# Reading the interface of a minibinder against EspC

The starting design is an 85-residue minibinder whose two helices, joined by an acidic loop, lie along a largely helical target: the excreted virulence factor EspC (Type VII ESX diderm) from Micromonosporaceae.

Target sequence: MGQPLRVNIPGLRALGGEVVGHGAALKRDVTAVVGQLAPGPGPGVAGWAAFAALGKAAAGWNDFLTGLGSRMEDTGGKIIDAANQYQATDERAGQRNQVRPR

Starting design: DKEAKLFKKYFKILQELMDLYEEHMELWRRLNNELNDILKKNDDDDDDDDDDDDNKKKLEEVAEELVKEMKEADKQAAKFAKIVQ

The two are predicted to dock like this:
């Protein structure tokens, strides 16, 4: 019962999982949203320059947000790793109910 | 008519991307606050366990990285929002 560390390990792990999950979801949602774009008209067709500019902006957002999503996944993983390290420290310090394999 | 519909689709896509950004930044802000709350509780315990200290340092570095990434993301998002305007 008396935990020496006082860390909310399940809460920390859940936080890391949420960050990872949101990073992955961001990348999927961005890819799905950008994937809805039909190609615009090619050069020499009326309006092509406006479509090209909007497409370039969408590609810029895509690159930016997928990079952000990947960094969120990295960050969430580091939080999960910390939760696992706290768990290992706690198990070493006071767990007596474990059946030890030989 | 086709072209107007396609323009509306492109603008809708750009708005959805901006909405995704704002949604995830709000979530990151909340999660960073939760992380800092966890770090504050450990500080108050005044514990001399070296393993704990290393774990806290790693989490502090993650929290600092989050703040740094949020600031950079805001700068990039401002650039993209200006293009849509």
């Amino acid at each position: 019962m008396g935990q020496p560390l006082r860390v909310n390990i399940p809460g920390l792990r859940a936080l890391g999982g949420e960050v990872v999950g949101h990073g992955a979801a961001l990348k999927r949602d961005v890819t799905a949203v950008v994937g809805q774009l039909a190609p615009g008209p090619g050069p020499g067709v009326a309006g092509w320059a406006a479509f090209a500019a909007l497409g370039k902006a969408a590609a810029g957002w895509n690159d930016f947000l997928t990079g952000l999503g990947s960094r969120m996944e990295d960050t969430g993983g580091k939080i999960i790793d910390a939760a696992n390290q706290y768990q290992a420290t706690d198990e070493r310090a006071g767990q007596r109910n474990q059946v030890r394999p030989r | 008519d086709k072209e107007a519909k396609l323009f509306k689709k492109y603008f809708k896509i750009l708005q959805e991307l901006m909405d995704l950004y704002e949604e995830h930044m709000e979530l990151w802000r909340r999660l960073n606050n939760e992380l800092n709350d966890i770090l504050k509780k450990n500080d108050d315990d005044d514990d001399d366990d070296d393993d704990d200290d290393d774990n806290k340092k790693k989490l502090e570095e993650v929290a600092e990285e989050l703040v740094k990434e949020m600031k950079e993301a805001d700068k990039q998002a401002a650039k993209f929002a200006k293009i849509v305007q």

The binder's first helix runs from target F51 and L54, past W61, to L15 and L12. Its second helix returns from target Y86 to F64. All structures and binding effects here are predictions, and nothing has been measured.

Each variant makes paired replacements in the working design, the best binder up to that point.

## 1. E16Y and Q76I

What happens when E16Y and Q76I make both helices less polar?

Computed binding stays about level. Binder Y16 rests on target V33 as the glutamate did, and I76 takes over the glutamine's contact with target F64. Neither finds a new partner, and the starting design remains the working design.

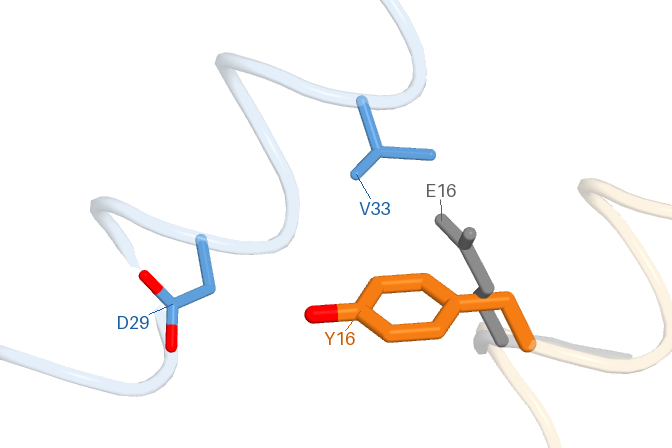
E16Y beside target D29 and V33, with the old side chain gray, the new one orange and target residues blue. These views use one predicted model apiece and draw its polar contacts as dashes; only those that persist from model to model count as bonds in the text.

## 2. L14A and L17K

How does the first helix respond to L14A with L17K?

Computed binding goes down sharply. Binder A14 loses the leucine's contacts with target A57 and A58. K17 hydrogen-bonds to target N62 but gives up V30 and V34. Lost packing and a charge among nonpolar side chains are both plausible costs, and neither replacement is kept.

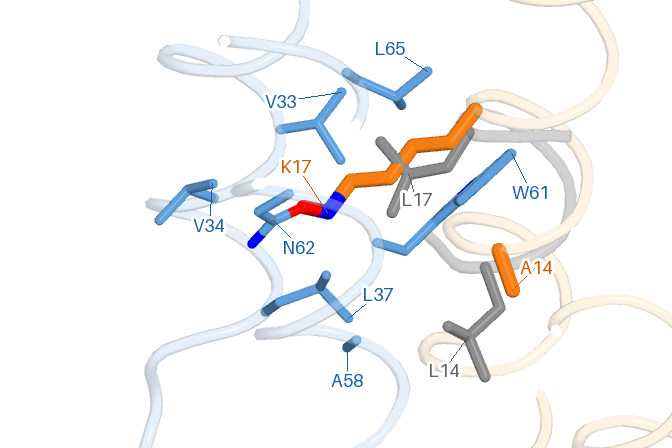
L17K and L14A among target V33, V34, A58, W61, N62 and L65.

## 3. D45E and A73V

What follows from enlarging a loop residue and a second-helix residue, through D45E and A73V?

Computed binding goes down, so the pair is dropped. Binder E45 leaves target R6, whose positive charge may have suited the aspartate. V73 keeps target F64 and adds L68, although valine's branched side chain generally favors a helix less than alanine does.

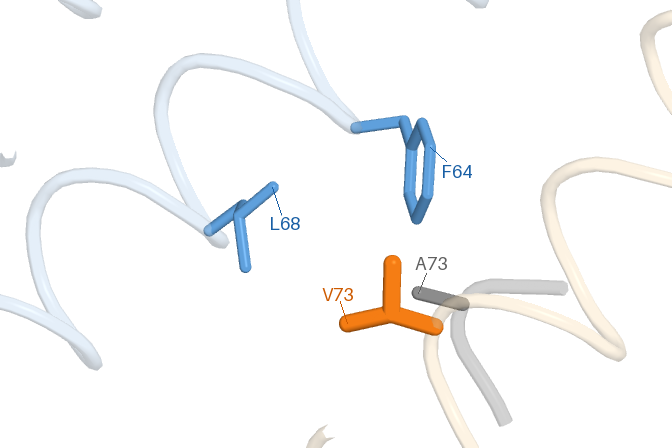
A73V beside target F64 and L68.

## 4. L14W and A77I

How do the bulkier side chains of L14W and A77I fare?

Computed binding goes down. Both now press on target W61, while binder Y21 loses that residue and binder F11 loses target L54. The added bulk may crowd out existing packing. The working design stands.

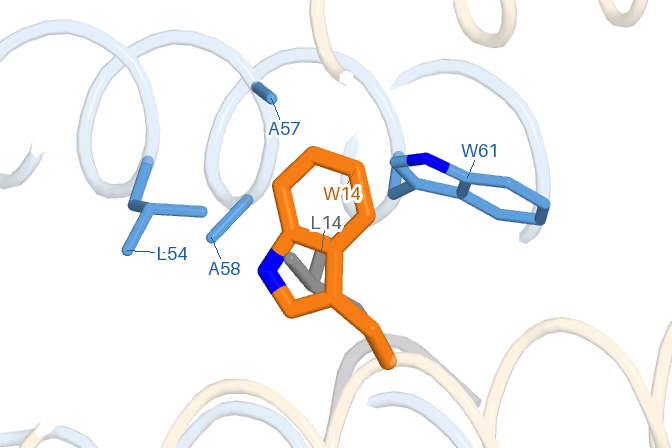
L14W among target L54, A57, A58 and W61.

## 5. E34A and F80V

What is the effect of trimming side chains with E34A and F80V?

Little changes in computed binding. Binder A34 still touches target L15, and V80 retains target G60 and W61 while losing F64. An aromatic ring seems unnecessary at position 80, but the variant is not adopted.

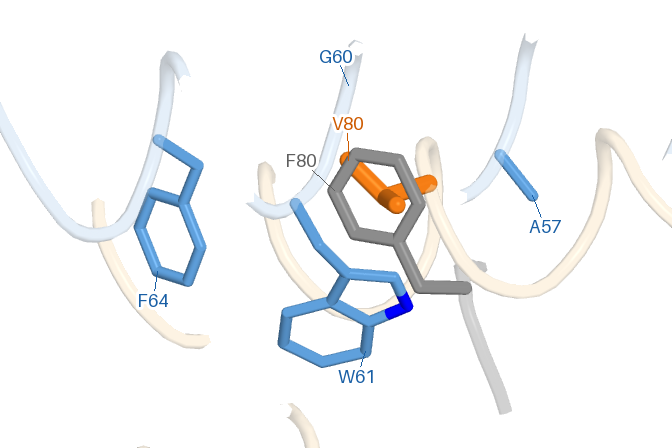
F80V near target A57, G60, W61 and F64.

## 6. L31Y and D51H

What comes of combining L31Y with D51H?

Computed binding holds roughly steady. Binder Y31 keeps the leucine's partners and adds a hydrogen bond to target H22, while H51 forfeits the aspartate's salt bridge to target R92. These effects may cancel, or both may be minor. Neither is carried forward.

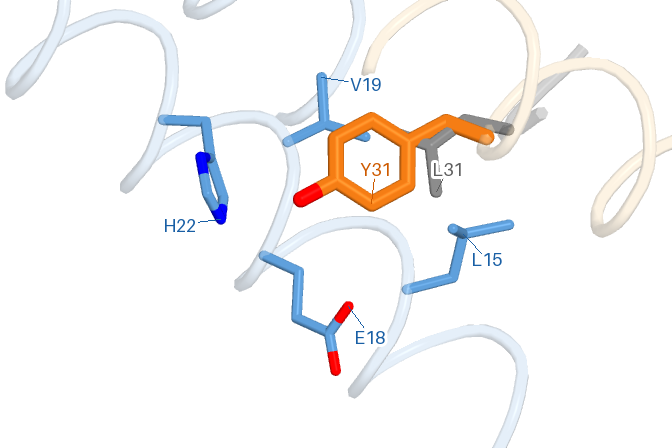
L31Y beside target L15, E18, V19 and H22.

## 7. M18Q and H24Y

How does the first helix take M18Q and H24Y?

Computed binding goes up, and this becomes the working design. Binder Q18 touches target W61 as the methionine did. Y24 keeps target H22 and L26, trades M72 for A25, and hydrogen-bonds to D29. Binder W28 also gains target V19, H22 and L26. Tyrosine's longer reach and hydroxyl offer a plausible explanation, though Q18 may contribute.

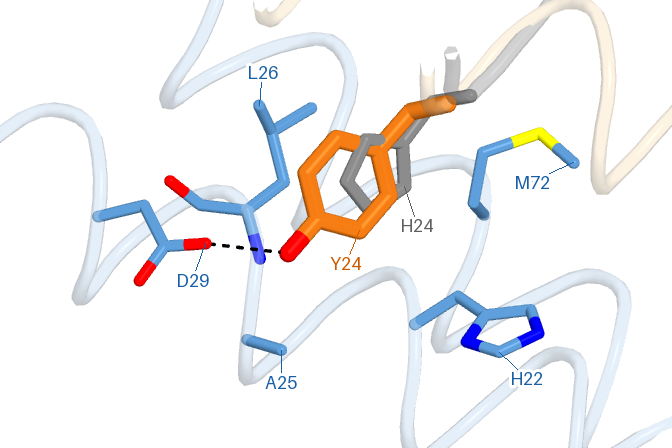
H24Y among target H22, A25, L26, D29 and M72.

## 8. L20F and E65D

What do L20F and E65D do to the new working design?

With these, computed binding goes down. Binder F20 adds target L26 and V33, but Y24 shifts from target H22, A25 and L26 toward L68 and M72. The shorter D65 keeps its salt bridge to target K78 but no longer packs against it. Either disturbance could matter, and both replacements are discarded.

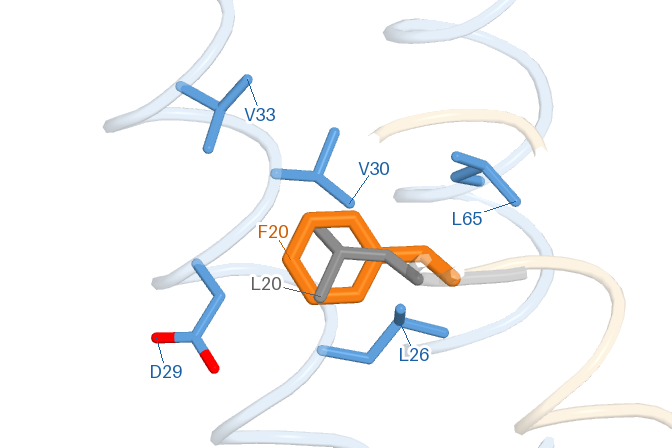
L20F near target L26, D29, V30, V33 and L65.

## 9. L17V and Y24W

Where do L17V and Y24W leave the interface?

Computed binding goes down steeply, and the pair is rejected. Binder V17 falls short of target V34 and L65. W24 turns toward target L68 and M72, losing the D29 hydrogen bond, and binder W28 sheds contacts too. Together with variant 2, this suggests that leucine fits position 17 well, though neither variant isolates it.

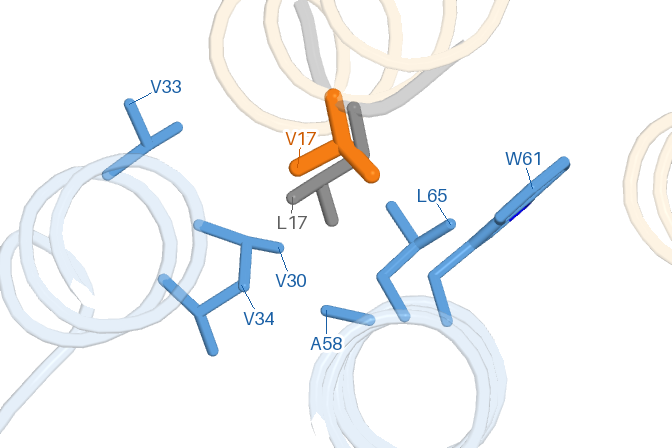
L17V among target V30, V33, V34, A58, W61 and L65.

## 10. L31I and I38Y

What results from L31I alongside I38Y?

Computed binding is essentially unchanged, as is the working design. Binder I31 preserves the leucine's contacts with target L15, E18 and V19. Y38 spreads from target L12 onto N8, G11 and L15, while binder N42 loses its hydrogen bond to target Y86. Broader contact brings no net gain here.

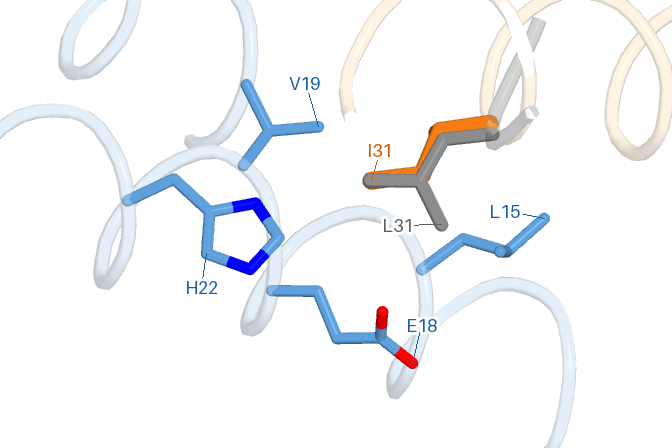
L31I beside target L15, E18, V19 and H22.

## 11. L6G and W28A

What happens when L6G and W28A remove large side chains?

Computed binding hardly moves. Binder G6 only grazes target F51, and A28 gives up the tryptophan's broad patch between target V19 and M72. Binder Y24 leaves target D29 for L68 and M72, perhaps compensating, but the contacts do not fully explain this tolerance. The variant is set aside.

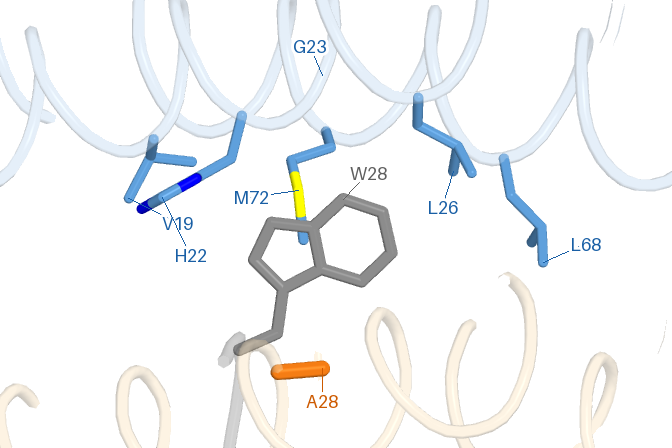
W28A among target V19, H22, G23, L26, L68 and M72.

## 12. E34K and E69L

How does replacing glutamates through E34K and E69L play out?

Computed binding goes up, and both are kept. Binder E34 sat near the like-charged target E18, so K34 probably relieves repulsion despite barely making contact. L69 exchanges a salt bridge with target R71 for packing against L68, R71 and M72, a largely nonpolar surface suited to leucine. Their separate contributions are unknown.

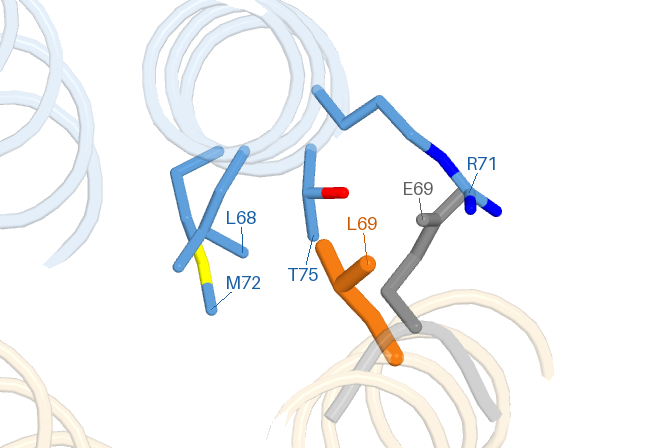
E69L beside target L68, R71, M72 and T75.

## 13. K56L and F80L

What do the leucines of K56L and F80L bring to the second helix?

Computed binding goes down a long way, and the binder shifts on the target. Binder K56 had a backbone hydrogen bond to target Y86, whereas L56 packs against V7 and Y86. L80 leaves target G60 and W61. A new nonpolar contact may favor a poorer placement, and the variant is dropped.

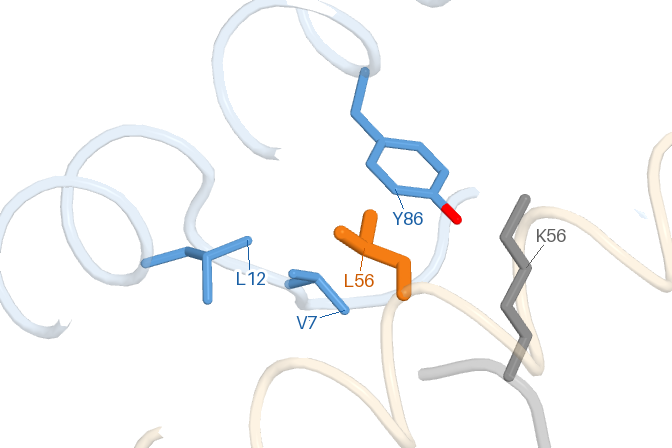
K56L near target V7, L12 and Y86, with the old binder laid onto the new pose.

## 14. Y10V and L27K

What is the outcome of Y10V with L27K?

Computed binding goes down heavily, with the binder in a different pose. Binder V10 keeps target L37 and L54 but loses F51 and G55. K27 has no lasting contact where leucine lay against target H22. Either original residue may help seat the helix, and both stay.

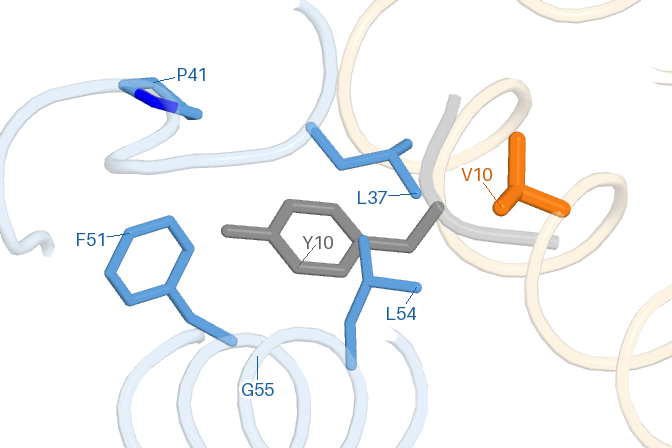
Y10V among target L37, P41, F51, L54 and G55.

## 15. L31A and F80L

How does F80L fare when paired with L31A?

Computed binding goes up, giving a new working design. Binder L80 holds target G60 and W61 and also reaches F64. A31 only brushes target L15, E18 and V19, perhaps making room for binder K34, which now forms a salt bridge with E18. F80L also appears in variant 13, so that decline probably involves K56L.

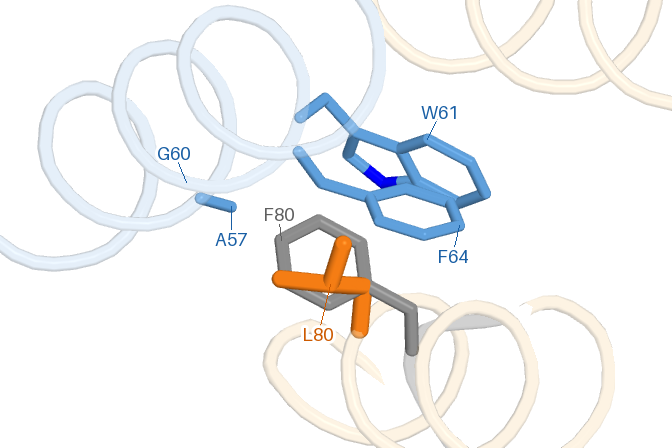
F80L beside target A57, G60, W61 and F64.

## 16. L35A and D46V

What follows when L35A accompanies the loop replacement D46V?

Computed binding goes down sharply, and neither is retained. Binder A35 nearly loses target L15, and packing by binder L17 and W28 thins as well. Position 46 has no stable target contact before or after, making the missing leucine the likelier cause, though an effect on the loop remains possible.

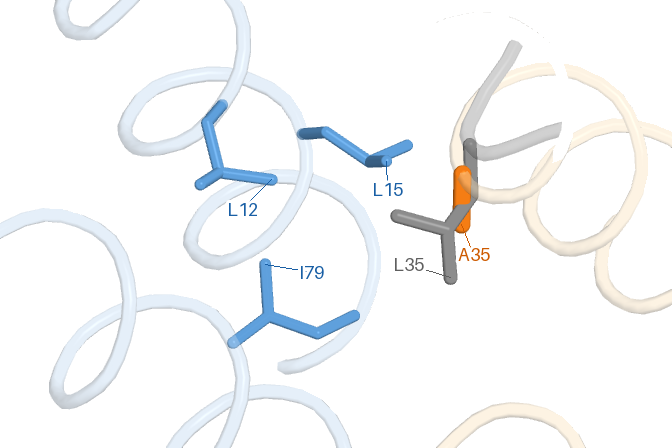
L35A near target L12, L15 and I79.

## 17. F7A and A77S

What difference do F7A and A77S make?

Computed binding remains about the same. Binder A7 keeps target F51 but loses A50 and L54, while S77 preserves the alanine's contacts with target W61 and F64. A new salt bridge from binder D48 to target R6 may offset some loss. The working design is unchanged.

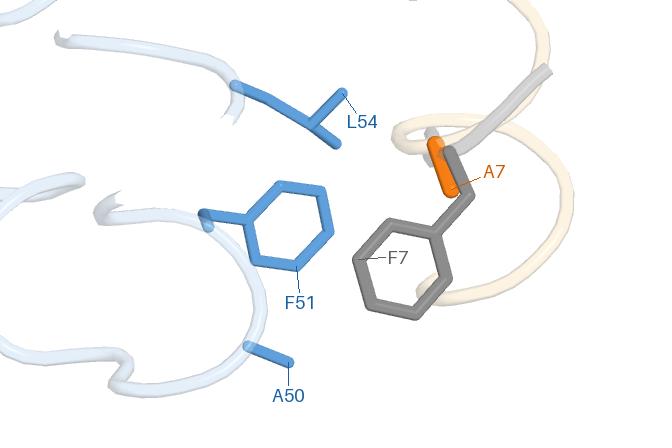
F7A beside target A50, F51 and L54.

## 18. K9E and A81K

How does altering charge with K9E and A81K turn out?

There is no clear change in computed binding. Binder E9 loses the lysine's hydrogen bond to the backbone of target Q36. K81 packs on target W61, which alanine barely reached, and binder Y10 gains hydrogen bonds to the target backbone. This apparently even trade is not kept.

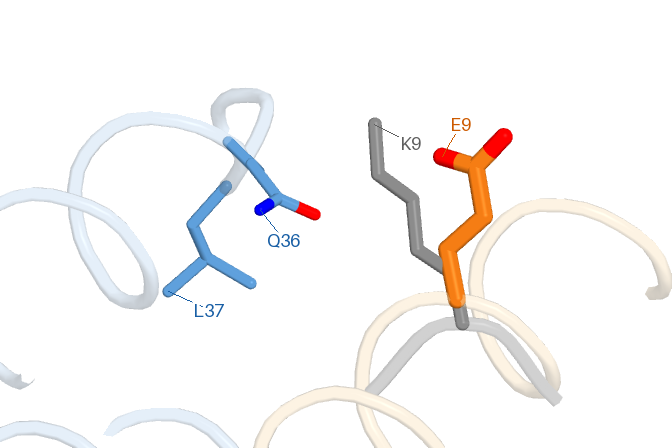
K9E near target Q36 and L37.

## What this target wants from a binder

The best design is variant 15, carrying M18Q, H24Y, L31A, E34K, E69L and F80L. Its computed binding is far above that of the start, and its interface is confidently predicted.

Final design: DKEAKLFKKYFKILQELQDLYEEYMELWRRANNKLNDILKKNDDDDDDDDDDDDNKKKLEEVAEELVKLMKEADKQAAKLAKIVQ

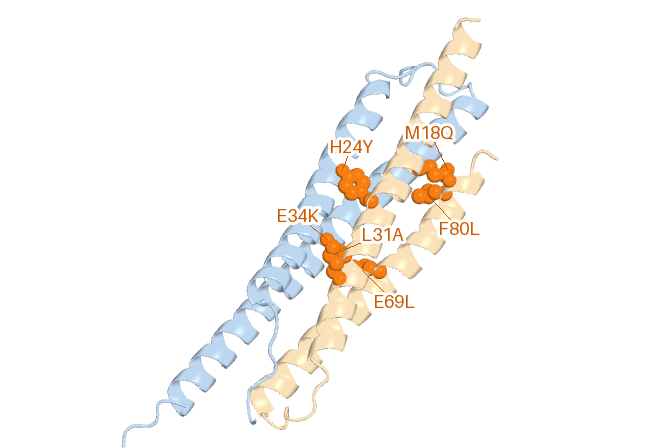
The whole final complex, with the target pale blue, the binder pale orange and side chains that differ from the start as orange spheres.

The predictions favor a well-fitted nonpolar stripe on the binder's first helix: Y10 against target L37 and L54, L14 against A57 and A58, L17 between V30, V34, W61 and L65, and L35 against L15. Because replacements come in pairs, each assignment is an inference.

They also favor binder Y24 near target D29, and a small residue at binder position 31 with K34 facing target E18. On the second helix, they favor L69 against target R71 and M72, and L80 against W61 and F64. Binder positions 6, 7 and 28 tolerate smaller side chains in the pairings tried.

The predictions argue against shrinking binder residues 10, 14, 17 or 35, placing charge at 17 or 27, adding bulk at both 14 and 77, or putting leucine at 56. Side chains that fit without displacing their neighbors appear to serve this target better than those that simply touch more of it.